Designing a minibinder for MabA

The target is the bacterial 3-oxoacyl-[acyl-carrier-protein] reductase MabA.

Target sequence: MRLHGKRALITGGTSGIGRAVVEAFVAEGAVVTFCGRSVERGNALAANGNGNVRFVEADVTVPSDVDRLIETVLTDGPIDCLVNNAAAAETSPLHEMTPELLDTCMWSVFGSVVLMTKAVATTMRSTGGGSIVNIGSTAGRRANSSPPIYSSLKAAVSHLSRCLALELSGDRIRVNTISPGAIVTPIFQETFGLNALPGEQAMALIAEALASINPSGRCGTPTDIAKAVVFLASDDSTYITGQDLVVDGGLTAGNTPVGRAEEQRRVAEVIAKGVSDG

Starting binder: MTEEEREARRVADVLIRRLRKIVAEQIANGDPNAYTEEELEEAIEKIRRNPSLIEMGSASSSDN

Predicted complex (target, then binder):
């Protein structure tokens, strides 16, 4: 059990990657508190946890909710690991961005990480250190693959990890980012307009579609990400801080074989047309 | 068009092709919950409009 005796706090733990992290941490012997806004899903996951999992309803963009969440968690002991996973989807192109929407996105994707990290780092310093894992995205590592404000804020999360890894190093606090690639989660059912399908059928369809672009030949799963989070939370990674670990099946490693083949075909078609016209 | 735009287009093409097949099977089987033609067109338009979302699997509207 790689996390035996560790006490973890996970934001956004009611679905997708966050839920998989909760489940993986419990399976590795951690005592887990997770938060989110879905009381129904939160209570359901906590009921299956054999007393080692606690759900706290909280909006991590609201400072008073963060304060209350931290007070609640600390009644049971120190926090050894924080996973900043909560983030709202934001899909607006630049021309549709308003100051109000921008403010919401900044707090949801970036500000919540700052608020949670500030609160938890204070307690970690007094208890001998810990590990903070921020969930980024490959959207923050390459341009034009996701909406620009969301992508920019995910890049900021990765850079924040670098900055805080250095600032907090004297407190024996490690700060790292995991940047997932294309991972099948429930968010895609809504965003692709597939809500009329049964959920299991929709997830299988989405996984097939996302697999079509992955060099690995399959879509990533929340479990693929959760395993990497376990590693960075564990004592196997004590010399790792300030890093961004990309978990994407090779999607962003360079030109994909499919993409390169399409580019080569396009060049050949242009040359053939130029020769025939010339 | 960038490589990322081509990726999104490939994903959309797979989704649309597979969705049309699923709906055709629903209709053939007399499924009372089959997509209407309007619902199918709306879903296809939504897929085409949102091609740049592939890397947003870490986001959630229900957890925040």
């Amino acid at each position: 059990m790689r996390l035996h005796g560790k006490r973890a706090l996970i934001t956004g733990g009611t679905s997708g990657i966050g839920r998989a992290v909760v489940e993986a941490f419990v399976a590795e012997g951690a005592v887990v508190t997770f938060c989110g806004r879905s009381v129904e899903r939160g209570n359901a996951l906590a009921a299956n946890g054999n007393g080692n999992v606690r759900f706290v309803e909280a909006d991590v963009t609201v400072p008073s909710d963060v304060d209350r969440l931290i007070e609640t968690v600390l009644t049971d002991g120190p926090i050894d690991c924080l996973v900043n996973n909560a983030a709202a989807a934001e899909t607006s192109p630049l021309h549709e961005m308003t100051p109000e929407l921008l403010d919401t996105c900044m707090w949801s994707v970036f500000g919540s990480v700052v608020l949670m990290t500030k609160a938890v780092a204070t307690t970690m310093r007094s208890t001998g250190g810990g590990s903070i894992v921020n969930i980024g995205s490959t959207a923050g590592r390459r341009a034009n693959s996701s909406p620009p404000i969301y992508s920019s804020l995910k890049a900021a999360v990765s850079h924040l990890s670098r900055c805080l890894a250095l600032e907090l190093s004297g407190d024996r606090i490690r700060v790292n980012t995991i940047s997932p690639g294309a991972i099948v989660t429930p968010i895609f059912q809504e965003t692709f307009g597939l809500n009329a399908l049964p959920g299991e059928q929709a997830m299988a369809l989405i996984a097939e579609a996302l697999a079509s672009i992955n060099p690995s030949g399959r879509c990533g799963t929340p479990t693929d990400i959760a395993k990497a989070v376990v590693f960075l939370a564990s004592d196997d990674s004590t010399y790792i801080t300030g890093q961004d670990l990309v978990v994407d099946g090779g999607l962003t490693a360079g030109n994909t074989p499919v993409g390169r083949a399409e580019e080569q075909r396009r060049v050949a078609e242009v040359i053939a047309k130029g020769v025939s016209d010339g | 068009m960038t490589e990322e735009e081509r990726e999104a287009r490939r994903v959309a093409d797979v989704l649309i092709r597979r969705l049309r097949k699923i709906v055709a099977e629903q209709i053939a089987n007399g499924d009372p919950n089959a997509y209407t033609e309007e619902e199918l067109e709306e879903a296809i338009e939504k897929i085409r409009r949102n091609p740049s979302l592939i890397e947003m699997g870490s986001a959630s509207s229900s957890d925040n």

Every structure and outcome here is a computer prediction, and none has been measured in an assay.

A note on E4Q+K46G+I54K+M56V: predicted binding goes down. In the starting design, our reference, the binder's first helix offers Glu4 as a salt-bridge partner to target Arg142, and its second rests Lys46 on target Phe192 and Gly193. In the binder's tail, Ile54 lies against target Ala182, Leu210 and Ile213, and Met56 against Pro147 and Tyr150, among others. The mutant cannot be placed reliably, so its new contacts are unknown. A charged lysine in the greasy site of Ile54 is a plausible culprit, but we cannot separate the four mutations.

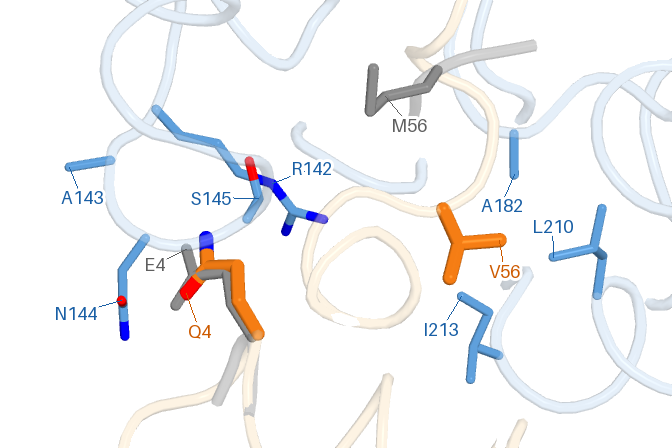
M56V and E4Q are laid onto the earlier pose near target Arg142, Ser145 and Leu210, with old side chains gray, new ones orange and target residues blue. Each close-up shows one of several predicted models, with close polar atoms joined by dashes; some don't hold up in repeat predictions, and the text doesn't count them.

For S60F+N64I, the binding outlook is likely neutral. Both mutations make the tail more hydrophobic. Binder Ser60 had a backbone hydrogen bond to target Ala87, whereas phenylalanine leans on Ala89, Ile187 and Phe188. Binder Ile64 settles against target Ala86 through Ala88, where asparagine only grazed Arg37. Hydrogen bonds disappear elsewhere, perhaps cancelling the new packing. We keep the reference.

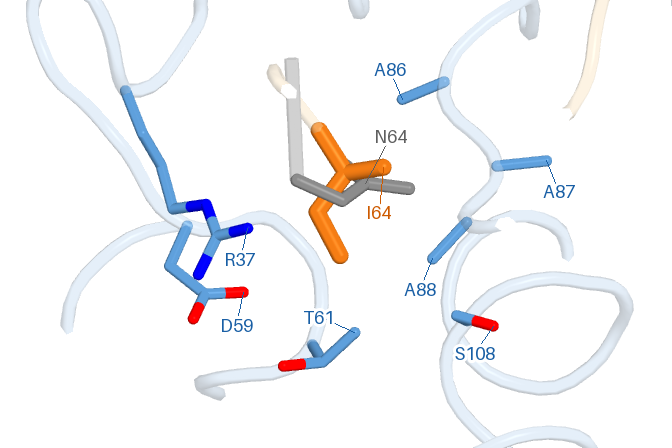
N64I is shown with target Arg37, Ala86, Ala87 and Ala88.

The binder with S60V+D63W should bind about as avidly as the reference. Valine loses the backbone bond at binder position 60 and only skims target Ala87, Ala89 and Ile187. Tryptophan, like the aspartate before it, hardly reaches target Arg37. Neither side chain finds much surface to bury, which may be why nothing is gained.

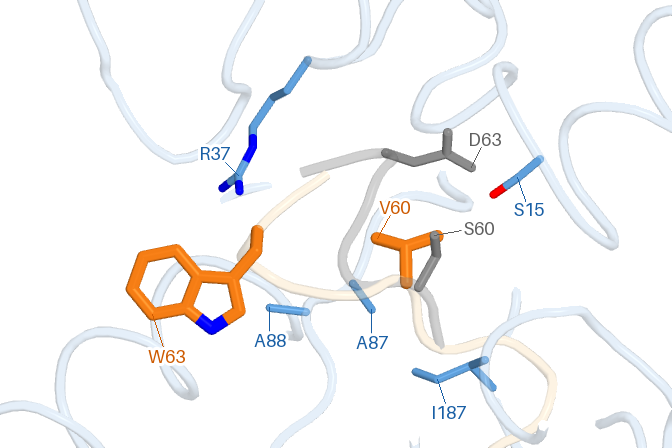
D63W and S60V appear near target Arg37, Ala87 and Ile187, with the old binder laid onto the new pose.

When we evaluate E4L+E5K+L15M+K46M, it neither helps nor hurts computed binding. Binder positions 4 and 5 let go of target Arg142, Ser145 and Asn144. Binder Met15 keeps the hydrophobic contacts with target Phe192, Leu205 and Ala209, missing only Ile206. Binder Met46 still covers target Phe192 and Gly193, without lysine's hydrogen bond to the Glu190 backbone. These polar links therefore look dispensable as long as the nonpolar packing survives.

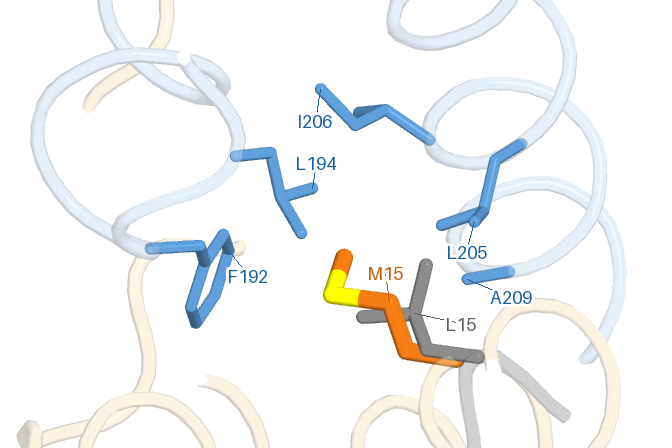
L15M is shown among target Phe192, Leu205, Ile206 and Ala209.

With K46E+L53T+E55N+S62Y, predicted binding goes down. Binder Glu46 pulls away from target Phe192 and Gly193, and Thr53 loses leucine's contact with target Pro147. Binder Glu55 had a salt bridge to target Arg142 and hydrogen bonds to Thr138 and Ser145. The shorter, neutral asparagine loses all three, though the backbone bond to Ser137 stays. Binder Tyr62 gains considerable contact, including hydrogen bonds to target Asp59 and Val60, yet the mutant still falls behind. I suspect the Glu55 network matters, but no mutant tests it alone, and the reference stands.

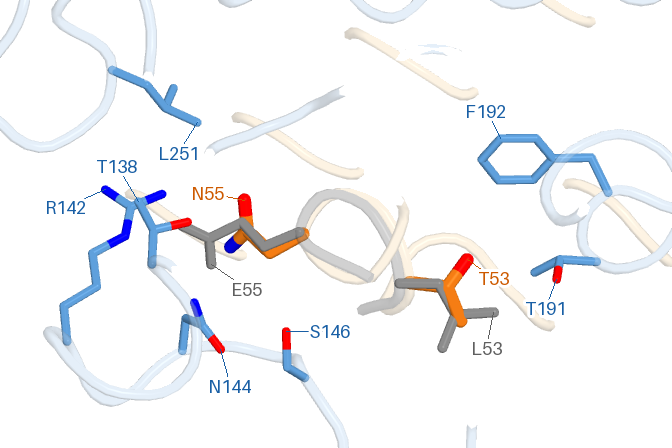
E55N and L53T are shown with target Thr138, Arg142, Thr191 and Phe192.

The outlook for R6I+S61K is likely neutral binding. In the first helix, binder Arg6 sat close to the like charge of target Arg266. Isoleucine removes that pairing and touches target Glu262. In the tail, Lys61 merely brushes target Glu190, much as serine did. Any relief from repulsion may be offset by nearby contacts lost with target Arg142 and Asn144.

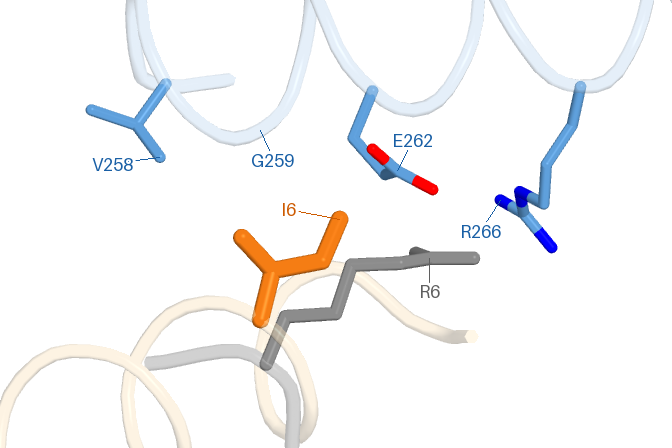
R6I is shown beside target Glu262 and Arg266.

The binder with E4P+A59N should bind more avidly than the reference. Pro4 gives up the salt bridge but nestles against target Arg142, Asn144 and Ser145. Proline is well tolerated in a helix's first turn and may steady this one. In the tail, binder Ala59 simply lay against target Ala89 and Tyr150, while asparagine contacts Ala87 and hydrogen-bonds to Tyr150, whose hydroxyl suits an amide partner. Either mutation could be responsible, and both enter the new reference.

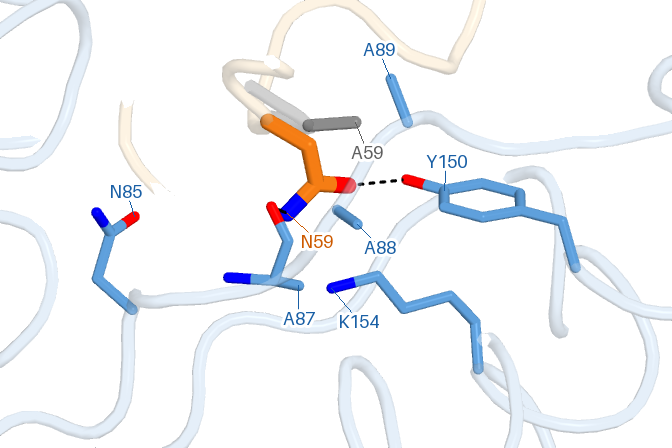
A59N is shown with target Ala87, Ala89, Tyr150 and Lys154.

Evaluated on its own, S62K neither helps nor hurts predicted binding. In this reference, binder Ser62 hydrogen-bonds to target Arg41, and lysine finds no lasting partner. That bond apparently contributes little, and we keep serine.

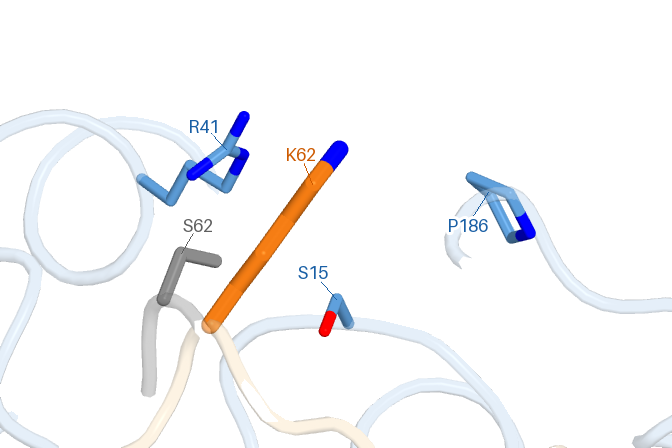
S62K is shown near target Ser15, Arg41 and Pro186.

A note on E3H+R18K+D63N+N64R: predicted binding stays put. Binder His3 drops glutamate's hydrogen bond to target Thr256. Binder Lys18 preserves arginine's packing on target Leu205 and salt bridge to Glu208, so either positive side chain seems to serve. At the tail's tip, Asn63 keeps a hydrogen bond to target Thr14 and adds bonds to Ser15. Binder Arg64 trades its hydrogen bonds for a salt bridge to target Asp59, but also approaches the positive Arg37. These exchanges may simply balance, and none is retained.

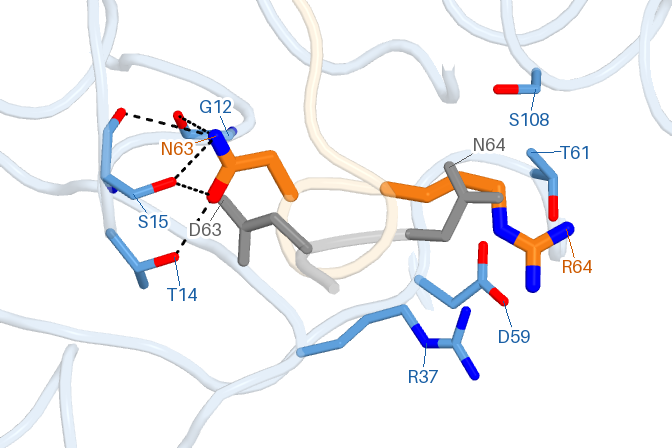
N64R and D63N are shown with target Thr14, Ser15, Arg37 and Asp59.

For E3R+S52H+S60L+S61P, the binding outlook is likely positive. Binder Arg3 swaps the bond to target Thr256 for hydrogen bonds to the backbone of Leu251 and Gly254, despite coming near Arg142. Binder position 52 shifts from target Ser146 to Pro147. Leu60 fits against target Ile187, Phe188 and Thr191, where serine made only glancing contacts. Pro61, like its predecessor, just grazes target Ile187, though it may stiffen the tail. Leucine suits that nonpolar patch, but phenylalanine reached much of it earlier without an overall gain, so we cannot credit position 60 alone. All four mutations go into the reference.

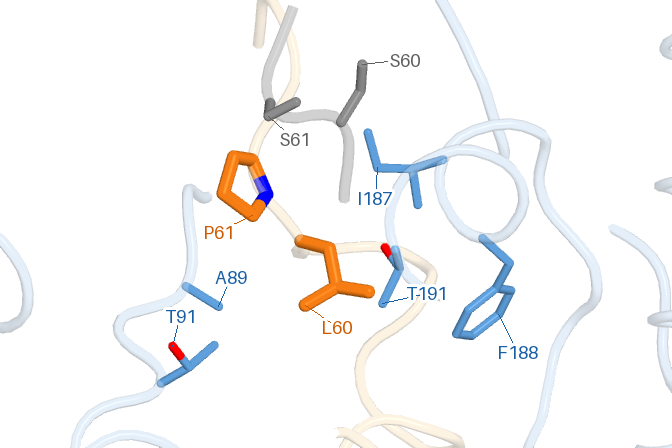
S60L and S61P appear near target Ile187, Phe188 and Thr191, with the old binder laid onto the new pose.

On this background, the binder with S62K should again bind as avidly as the reference. Binder Ser62 now hardly touches target Ser15. Lysine reaches target Ile187, but the neighboring binder residues Leu60 and Asp63 shed contacts. The tail seems to rearrange without benefit, so serine stays.

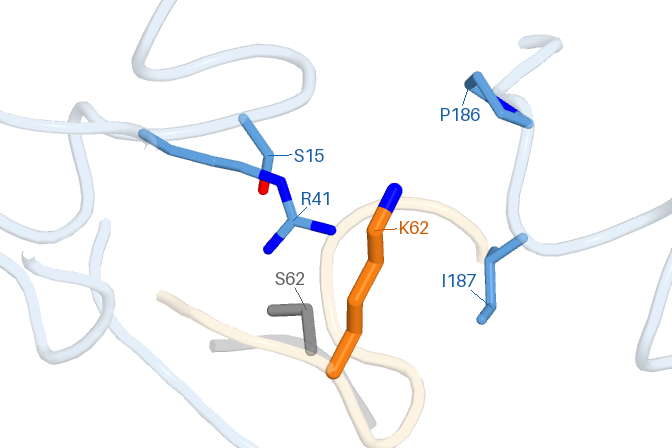
S62K is shown near target Ser15, Arg41, Pro186 and Ile187.

When we evaluate V14I, it neither helps nor hurts modelled binding. In the first helix, binder Val14 lies on target Glu208 and Ala209, and isoleucine retains only Ala209. A little packing comes and goes elsewhere, and the extra carbon appears to have no hollow to fill.

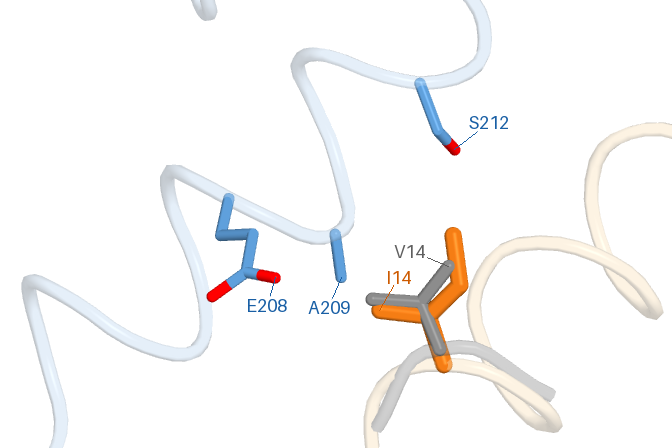
V14I is shown with target Glu208, Ala209 and Ser212.

With I54V, predicted binding stays put. Either side chain at this tail position rests on target Leu210. The site seems to accept a slightly smaller hydrophobic residue, and the reference keeps isoleucine.

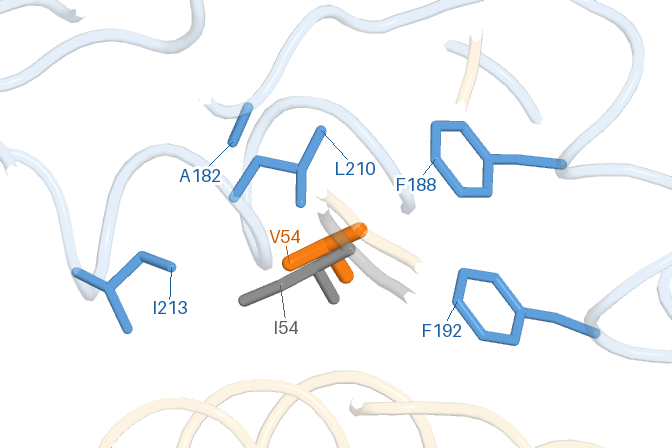
I54V is shown among target Ala182, Phe192, Leu210 and Ile213.

The binding outlook for P51A is likely positive. Binder Pro51, at the end of the second helix, had no stable contact, and alanine only brushes target Phe192. Elsewhere, binder Val11 regains target Leu210, while Asp63 loses several contacts and approaches the like charge of target Glu190. The contacts do not explain the gain. Perhaps removing proline's rigid ring eases the turn into the tail. We keep this mutation.

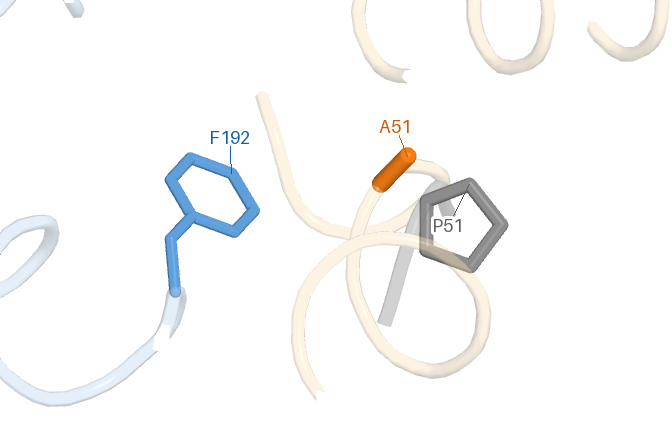
P51A is shown beside target Phe192.

That gives us the best design, which carries E3R+E4P+P51A+S52H+A59N+S60L+S61P and is predicted to bind far better than the start, with a confidently modelled interface.

Final binder: MTRPEREARRVADVLIRRLRKIVAEQIANGDPNAYTEEELEEAIEKIRRNAHLIEMGSNLPSDN

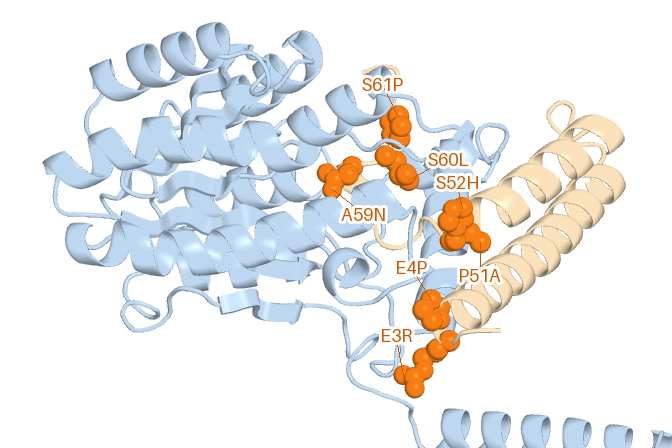
The final complex shows the target in pale blue, the binder in pale orange and the side chains that differ from the start as orange spheres.

So what does MabA want? The predictions favor a hydrophobic helix face, with binder Val11, Val14 and Leu15 covering target Phe192 and the stretch from Leu205 to Ile213. Charges flank it, binder Glu7 pairing with target Arg142 and a positive residue at position 18 with target Glu208. The second helix adds Lys46 and Ile47 against target Phe192.

In the tail, the favored designs have nonpolar residues at binder positions 53, 54, 56 and 60, facing target Pro147, Leu210, Tyr150 and Phe188 respectively. Between them, binder Glu55 pairs with target Arg142, and Asn59 ends up hydrogen-bonded to target Tyr150 and Lys154. Alanine is preferred to proline at binder position 51, the only gain traced to a single mutation. Arg3, Pro4, His52 and Pro61, like Asn59 and Leu60, are supported only in combination.

The predictions argue against putting a charge at binder position 54, shortening residues 53, 55 and 56, or placing glycine or glutamate at 46, although each was tried only alongside other mutations. No mutant that alters positions 62 to 64 improves predicted binding, even when it adds contacts there.